Biochemist: The target is a transglycosylase SLT domain-containing protein from the Terrabacteria group: MQDLIRGAFQPLGDGAVNWAEKIAWCESRYDPNAVNSESDAAGLFQFLPSTWAGTPFASASPFDPSANAHAAAWLLQTYGPNQWECNGVVSG

The starting binder is a nanobody, numbered sequentially along its chain: QVQLVESGGGSVQAGGSLRLSCVASGDYDSIDSLGWFRQAPGKEREGVAALVKRNGVTYYADSVKGRFTVSLDNAKNTVYLQMNSLKPEDTALYYCAAFVPAGRYRGQVVISVYWGQGTQVTVSA

A model of the two together, with the target as the first chain:
Amino acid sequence: MQDLIRGAFQPLGDGAVNWAEKIAWCESRYDPNAVNSESDAAGLFQFLPSTWAGTPFASASPFDPSANAHAAAWLLQTYGPNQWECNGVVSG
Amino acid sequence: QVQLVESGGGSVQAGGSLRLSCVASGDYDSIDSLGWFRQAPGKEREGVAALVKRNGVTYYADSVKGRFTVSLDNAKNTVYLQMNSLKPEDTALYYCAAFVPAGRYRGQVVISVYWGQGTQVTVSA
């Protein structure tokens, strides 16, 4: 999982790679099949279905770890880090 | 409301180039990212490229990386897709897309996607 996350975030720089590794661990413990039973948040970066549907990667499964990680990189750059509850933990 | 109008599609032989244009109108300032999708017959629509409006960061599908370039002329509200080294598998209807925030649910953004009508790209062997 970490190599895949690094590949997706590497264009954004080492700071983004390190942040993304911490976020994915906190959100899913690197489980690409993780599902939150209350919210239906899915996959490596715990995308809600409503958010996933509006990403450039919506045609892929949120359980595809490559698509999930690339969608997370895009979401971070488009809308900022406050999309993940774990951002308050890993940043602080 | 956002309206998107694509142009620049056409037929080209493999190895050729095309440049697609998409003019955005309406509430342009609400757009956070712009991008291109494509849909081949019998397949699902897939993301091709995206560009973050505020800082110009770009994203590409693996199948087009190194061959396609997305760019923005912010003064003309126009996003471009330069397509080089075209292959028959690039044949598809290409859509411009605009990504606009529509609120939040459980701490994540809800995103509205606005679409153009599409422009056809056909690549012959």
């Amino acid at each position: 999982m970490q190599d895949l996350i690094r590949g997706a975030f590497q264009p954004l720089g080492d700071g983004a790679v390190n942040w993304a590794e911490k976020i994915a661990w906190c959100e899913s413990r690197y489980d690409p099949n993780a599902v939150n039973s209350e919210s239906d948040a899915a996959g490596l970066f715990q995308f809600l279905p409503s958010t996933w549907a509006g990403t450039p990667f919506a045609s892929a499964s949120p359980f595809d770890p490559s698509a999930n990680a690339h969608a997370a990189a895009w979401l971070l750059q488009t809308y900022g880090p406050n999309q993940w509850e774990c951002n308050g933990v890993v940043s602080g | 409301q956002v309206q998107l109008v694509e142009s620049g599609g056409g037929s080209v032989q493999a190895g050729g180039s095309l440049r697609l244009s998409c003019v955005a109108s309406g509430d342009y300032d609400s757009i956070d990212s712009l991008g291109w999708f494509r849909q081949a017959p019998g397949k699902e629509r897939e993301g091709v490229a995206a560009l973050v409006k505020r800082n110009g960061v770009t994203y590409y599908a693996d199948s087009v990386k190194g061959r396609f370039t997305v760019s923005l002329d912010n003064a003309k509200n126009t996003v471009y897709l330069q397509m080089n080294s075209l292959k028959p598998e690039d044949t598809a209807l290409y859509y411009c897309a605009a990504f606009v925030p529509a609120g939040r649910y459980r701490g994540q953004v809800v995103i509205s996607v606005y679409w153009g009508q599409g422009t056809q790209v056909t690549v012959s062997a």

Structural biologist: All structures and binding effects here are computed predictions, not measurements.

Biochemist: Binder N55 in CDR2 hydrogen-bonds to target Q77, and R104 in CDR3 to the target's N82 backbone. Is predicted binding lower or higher after N55P and R104Y?

Structural biologist: Lower. Both bonds vanish, as does binder R54's to the Q77 backbone. Proline has no donor, and tyrosine only grazes target Q83. Binder V57 gains contact with Q77, apparently too little compensation.

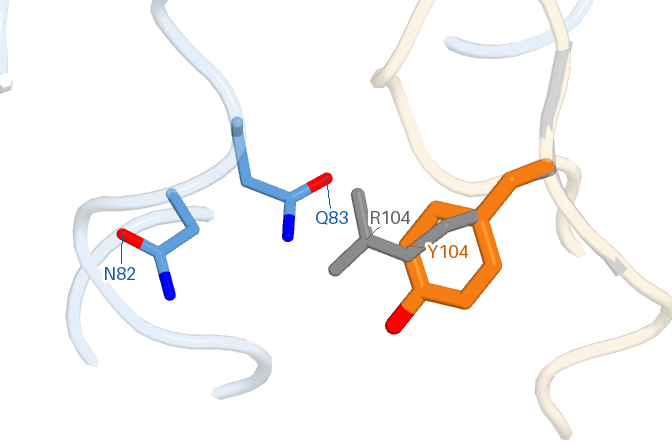
R104Y near target N82 and Q83, with the old side chain gray, the new one orange and target residues blue. Only one of the repeated predictions is pictured each time, with dashes for its possible hydrogen bonds; the text follows the consensus of the predictions, so the two can differ.

Biochemist: A50 in CDR2 rests on target P56, while Y105 in CDR3 brushes target L48 and S50. Do A50V and Y105G undermine the running best?

Structural biologist: Yes, severely, the prediction says. No reliable binding arrangement emerges. Valine might crowd P56, or glycine might loosen the loop.

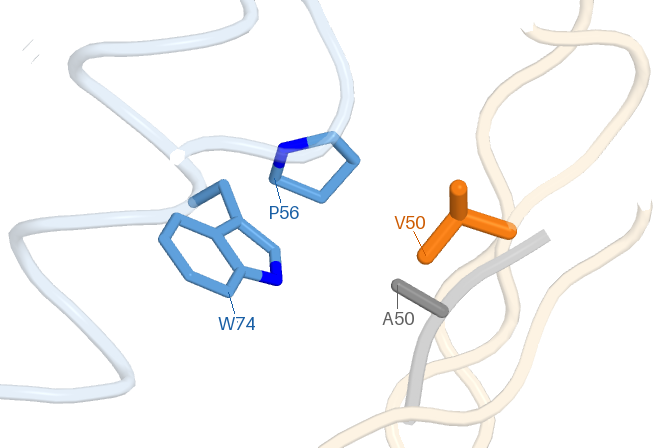
A50V near target P56 and W74.

Biochemist: R54 in CDR2 bonds to the target's Q77 backbone. Q108 in CDR3 bonds to target T51 and the backbones of Q46, L48 and Q83. Would R54T with Q108K be an upgrade?

Structural biologist: No, a large predicted downgrade, with placement uncertain. Glutamine both donates and accepts hydrogen bonds, whereas lysine only donates, and threonine lacks arginine's reach. Either could matter.

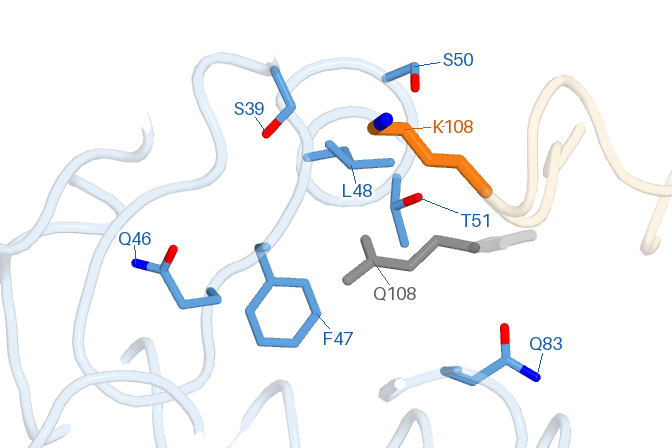
Q108K laid onto the earlier design's pose, near target Q46, L48, T51 and Q83.

Biochemist: V52 in CDR2 lies against target Q77, and R104 holds the target's N82 backbone. Would V52R with R104K mature affinity?

Structural biologist: No, predicted affinity erodes sharply, and no convincing complex forms. Arginine may be too bulky at 52, while lysine keeps the charge at 104 but shortens the reach.

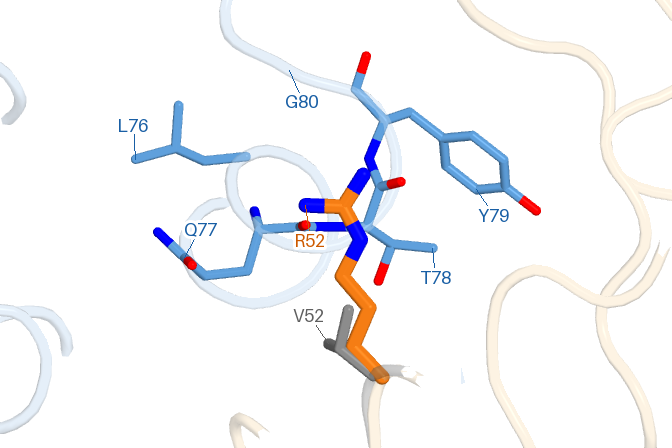
V52R laid onto the earlier design's pose, near target Q77, T78 and Y79.

Biochemist: S33 in CDR1 touches target W74 and bonds to T78, and V52 meets target Q77. Is the S33A, V52S variant a poorer binder than the running best?

Structural biologist: Yes, a far poorer one in the model, without a dependable position. Alanine drops a hydroxyl and serine gives up nonpolar surface, but this pair can't separate their effects.

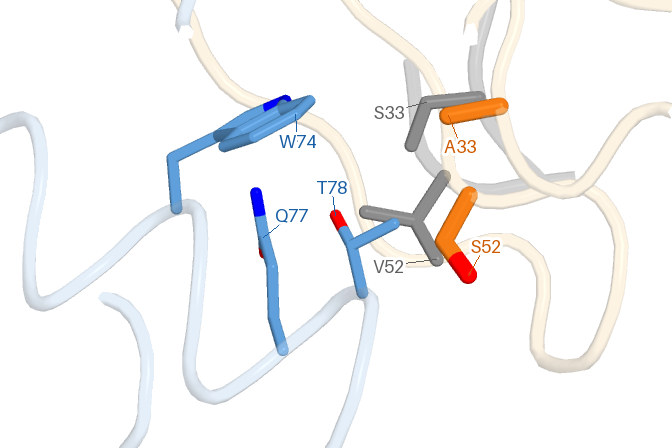
S33A and V52S near target W74, Q77 and T78.

Biochemist: D32 in CDR1 leans on target Y79, next to S33 with its W74 contact and T78 bond. How would you classify D32N with S33A?

Structural biologist: Affinity-enhancing, by prediction, so both carry forward in the running best. N32 stays against Y79 and A33 against W74, although the T78 bond goes, along with binder F99's contact with target T55. Removing a charge beside an aromatic ring may help. Since S33A is tolerated here, V52S looks the likelier problem earlier.

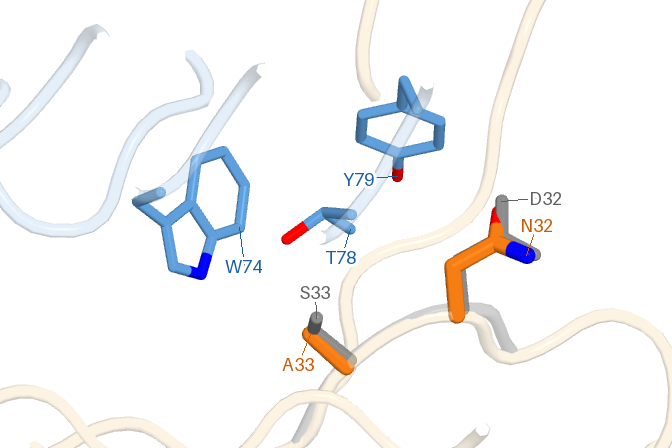
S33A and D32N near target W74, T78 and Y79.

Biochemist: A33 now sits against target W74, and R104 still bonds to target N82. Is predicted binding lower or higher after A33E and R104L?

Structural biologist: Much lower, with no trustworthy docking. Glutamate puts bulk and charge beside tryptophan, and leucine cannot make arginine's hydrogen bond; both are plausible costs.

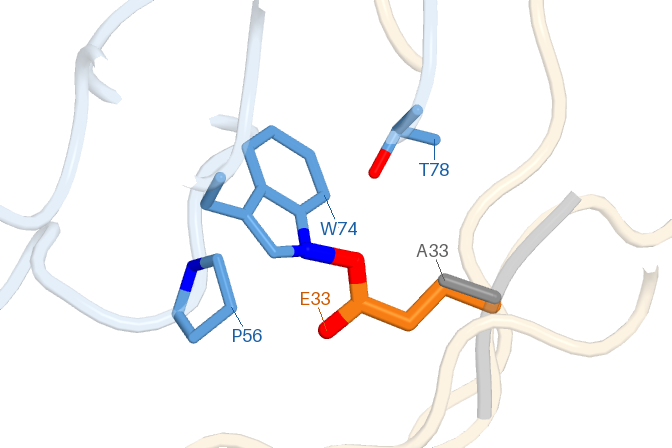
A33E near target P56, W74 and T78.

Biochemist: In CDR3, P101 touches target Y79, and I111 nestles among target G54, W74 and Y79. Do P101E and I111L undermine the running best?

Structural biologist: Yes, heavily, as modelled. L111 keeps the same neighbors, but E101 only skims Y79. Binder N32 gains a bond to Y79 while R104 loses its bond to N82. Those shifts hardly explain so large a drop.

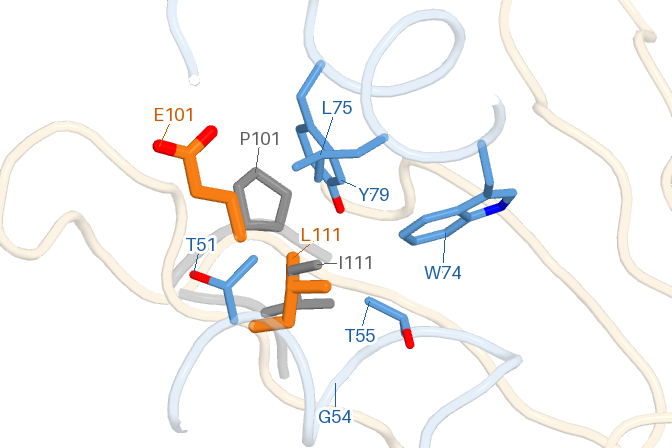
I111L and P101E near target G54, W74 and Y79.

Biochemist: Suppose we make A33L, where alanine meets target W74, and R54Q, where arginine bonds to the target's Q77 backbone. An upgrade?

Structural biologist: No, a steep predicted downgrade, leaving the arrangement unresolved. Leucine, like glutamate, may overfill position 33, and glutamine may fall short of the backbone.

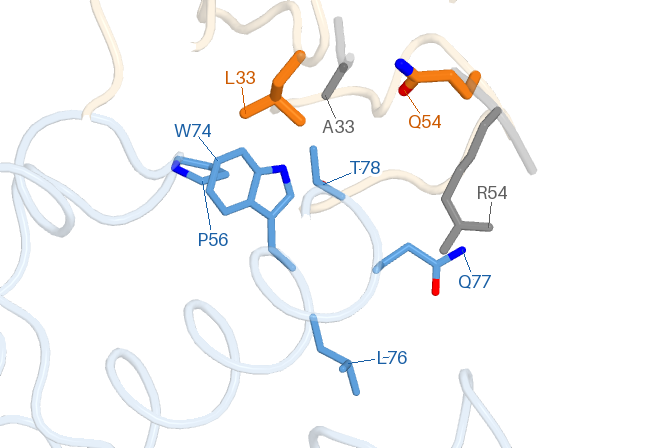
A33L and R54Q near target W74, Q77 and T78.

Biochemist: N55 bonds to target Q77, and I111 contacts target G54, W74 and Y79. Would N55T with I111L mature affinity?

Structural biologist: No, computed affinity falls a long way, and the binder finds no clear seat. Both I111L variants fare badly, suggesting isoleucine's branching matters, though threonine could also miss Q77.

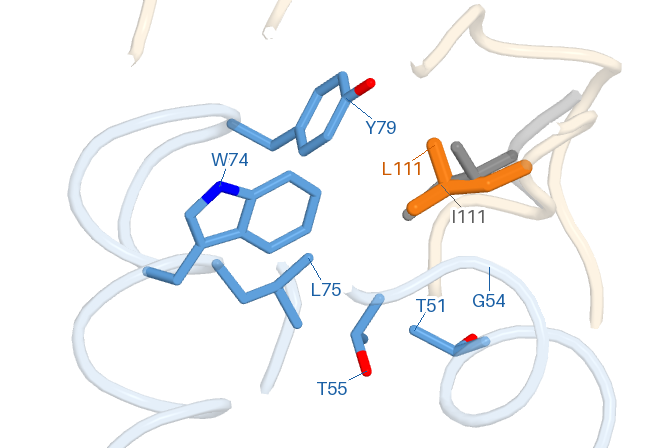
I111L near target G54, W74 and Y79.

Biochemist: In the running best, V52 touches target Q77 and T78, and Y105 brushes target L48 and S50. Is the V52T, Y105L variant a poorer binder?

Structural biologist: Yes, predicted to be far poorer, despite new contacts. T52 hydrogen-bonds to Q77 and T78, and L105 settles against L48. However, binder A33 loses target W74, and binder Y59 stops resting on target A73. The new bonds may not repay the cost of stripping water from a hydroxyl.

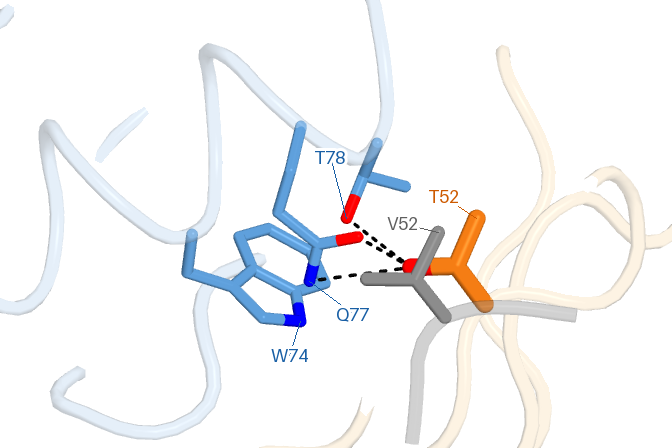
V52T near target W74, Q77 and T78.

Biochemist: R104 bonds to target N82, and V113 in CDR3 touches target G54. How would you classify R104F with V113A?

Structural biologist: Strongly affinity-reducing, in the prediction. Neither new residue keeps a stable contact. Phenylalanine has no donor and alanine is probably too short. Gains elsewhere, including binder V110 against target S50, don't compensate.

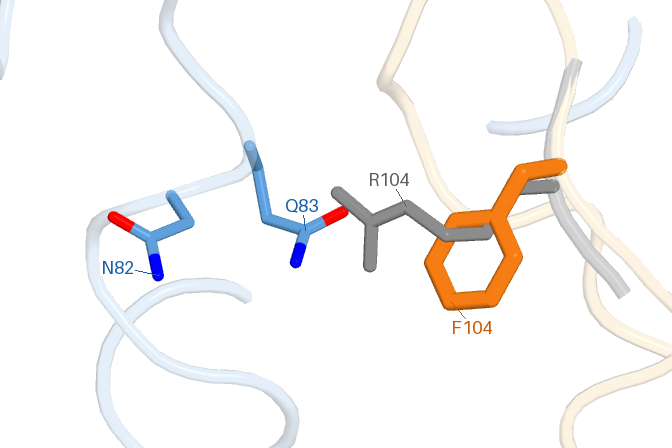
R104F near target N82 and Q83.

Biochemist: N32 lies against target Y79. Y59 in CDR2 covers target A73 and W74 and bonds to their backbones. Is predicted binding lower or higher after N32H and Y59D?

Structural biologist: Far lower. H32 keeps the Y79 contact, but D59 merely grazes target F57 and H70. Losing the ring and its bonds to that helix is the likelier cause.

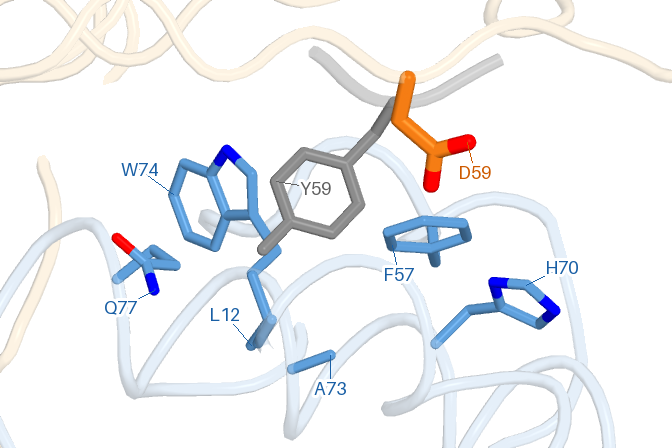
Y59D near target F57, H70, A73 and W74.

Biochemist: Y105 lightly touches target L48 and S50, and I111 sits among target G54, W74 and Y79. Do Y105P and I111V undermine the running best?

Structural biologist: Yes, badly, by prediction, with no credible bound position. Valine may leave a gap against the aromatic rings, and proline may restrict the loop.

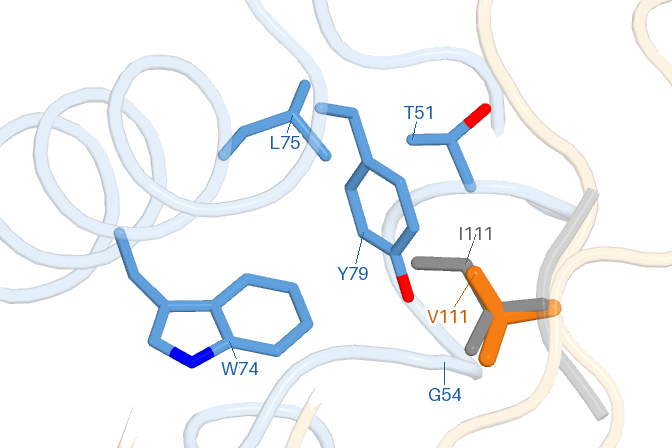
I111V near target G54, W74 and Y79.

Biochemist: Suppose Y105P, at that light contact, comes with Y59H, where tyrosine covers and bonds to target A73 and W74. An upgrade?

Structural biologist: No, a predicted downgrade, though a milder one. H59 still contacts both residues but loses the hydrogen bonds, and P105 makes no lasting contact. A ring seems to preserve part of tyrosine's role. This variant docks despite Y105P, which casts more suspicion on I111V.

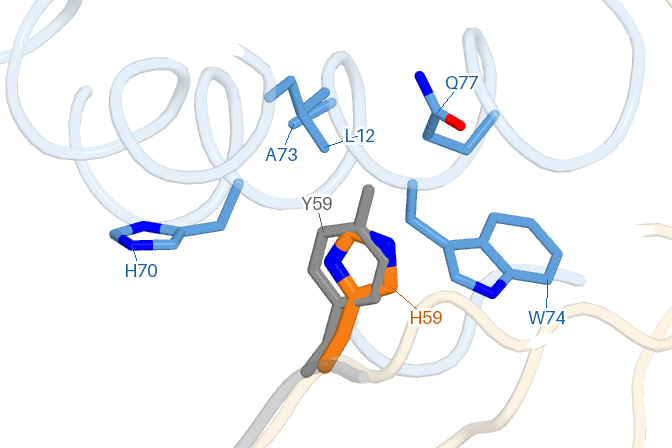
Y59H near target A73 and W74.

Biochemist: V57 in CDR2 rests on target L12, and P101 on target Y79. Would V57T with P101E mature affinity?

Structural biologist: Yes, predicted affinity improves, and both swaps are kept. T57 only brushes target L12 and Q77, E101 lies against Y79, and binder N32 gains a bond to Y79. That bond appears in both P101E variants, so glutamate may encourage it, and I111L may explain the earlier loss. Neither swap is tested alone.

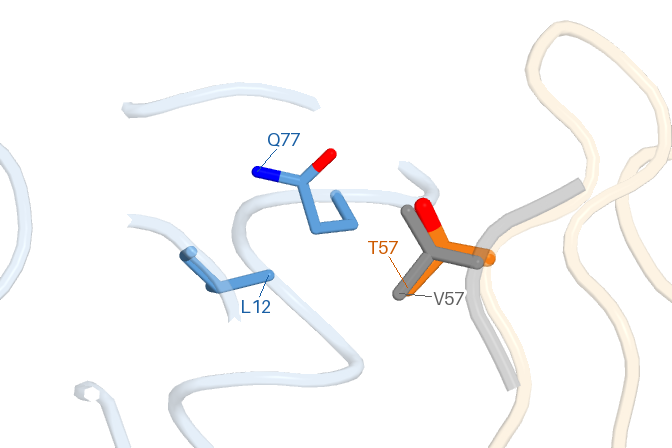
V57T near target L12 and Q77.

Biochemist: Which design comes out best overall?

Structural biologist: The one carrying D32N, S33A, V57T and P101E. It is predicted to bind far better than the start, with moderate confidence in its interface: QVQLVESGGGSVQAGGSLRLSCVASGDYDSINALGWFRQAPGKEREGVAALVKRNGTTYYADSVKGRFTVSLDNAKNTVYLQMNSLKPEDTALYYCAAFVEAGRYRGQVVISVYWGQGTQVTVSA

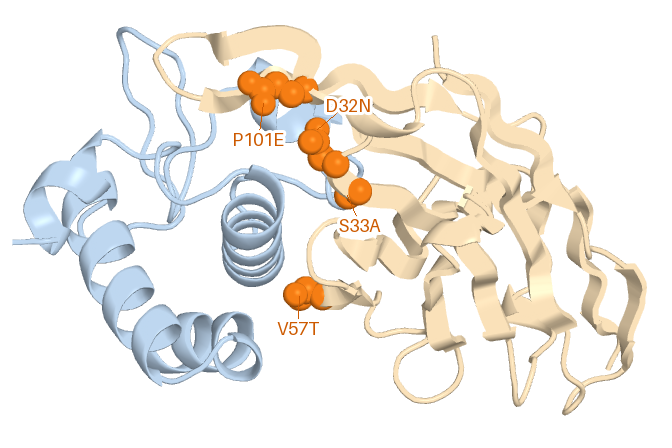
The whole final complex, target pale blue and binder pale orange, with side chains that differ from the start as orange spheres.

Biochemist: What does this target want from a binder?

Structural biologist: The predictions favor close nonpolar fit around target G54, P56, W74 and Y79, supplied by binder F37, A50, F99, I111 and V113. They favor a small residue at binder position 33, valine at 52 and tyrosine at 59, which offers both a ring and a hydroxyl. Asparagine at 32 and glutamate at 101 suit target Y79.

Around that core, they favor hydrogen bonds: binder R54 and N55 to target Q77, R104 to the target's N82 backbone, and Q108 and the V109 backbone to the region around target T51 and Q83.

They disfavor bulk at binder 33, polar residues at 52, replacing either of those arginines, and even conservative changes to I111. Variants replacing Y105 also all lose, despite its light contact. Because every swap comes paired, each preference remains an inference.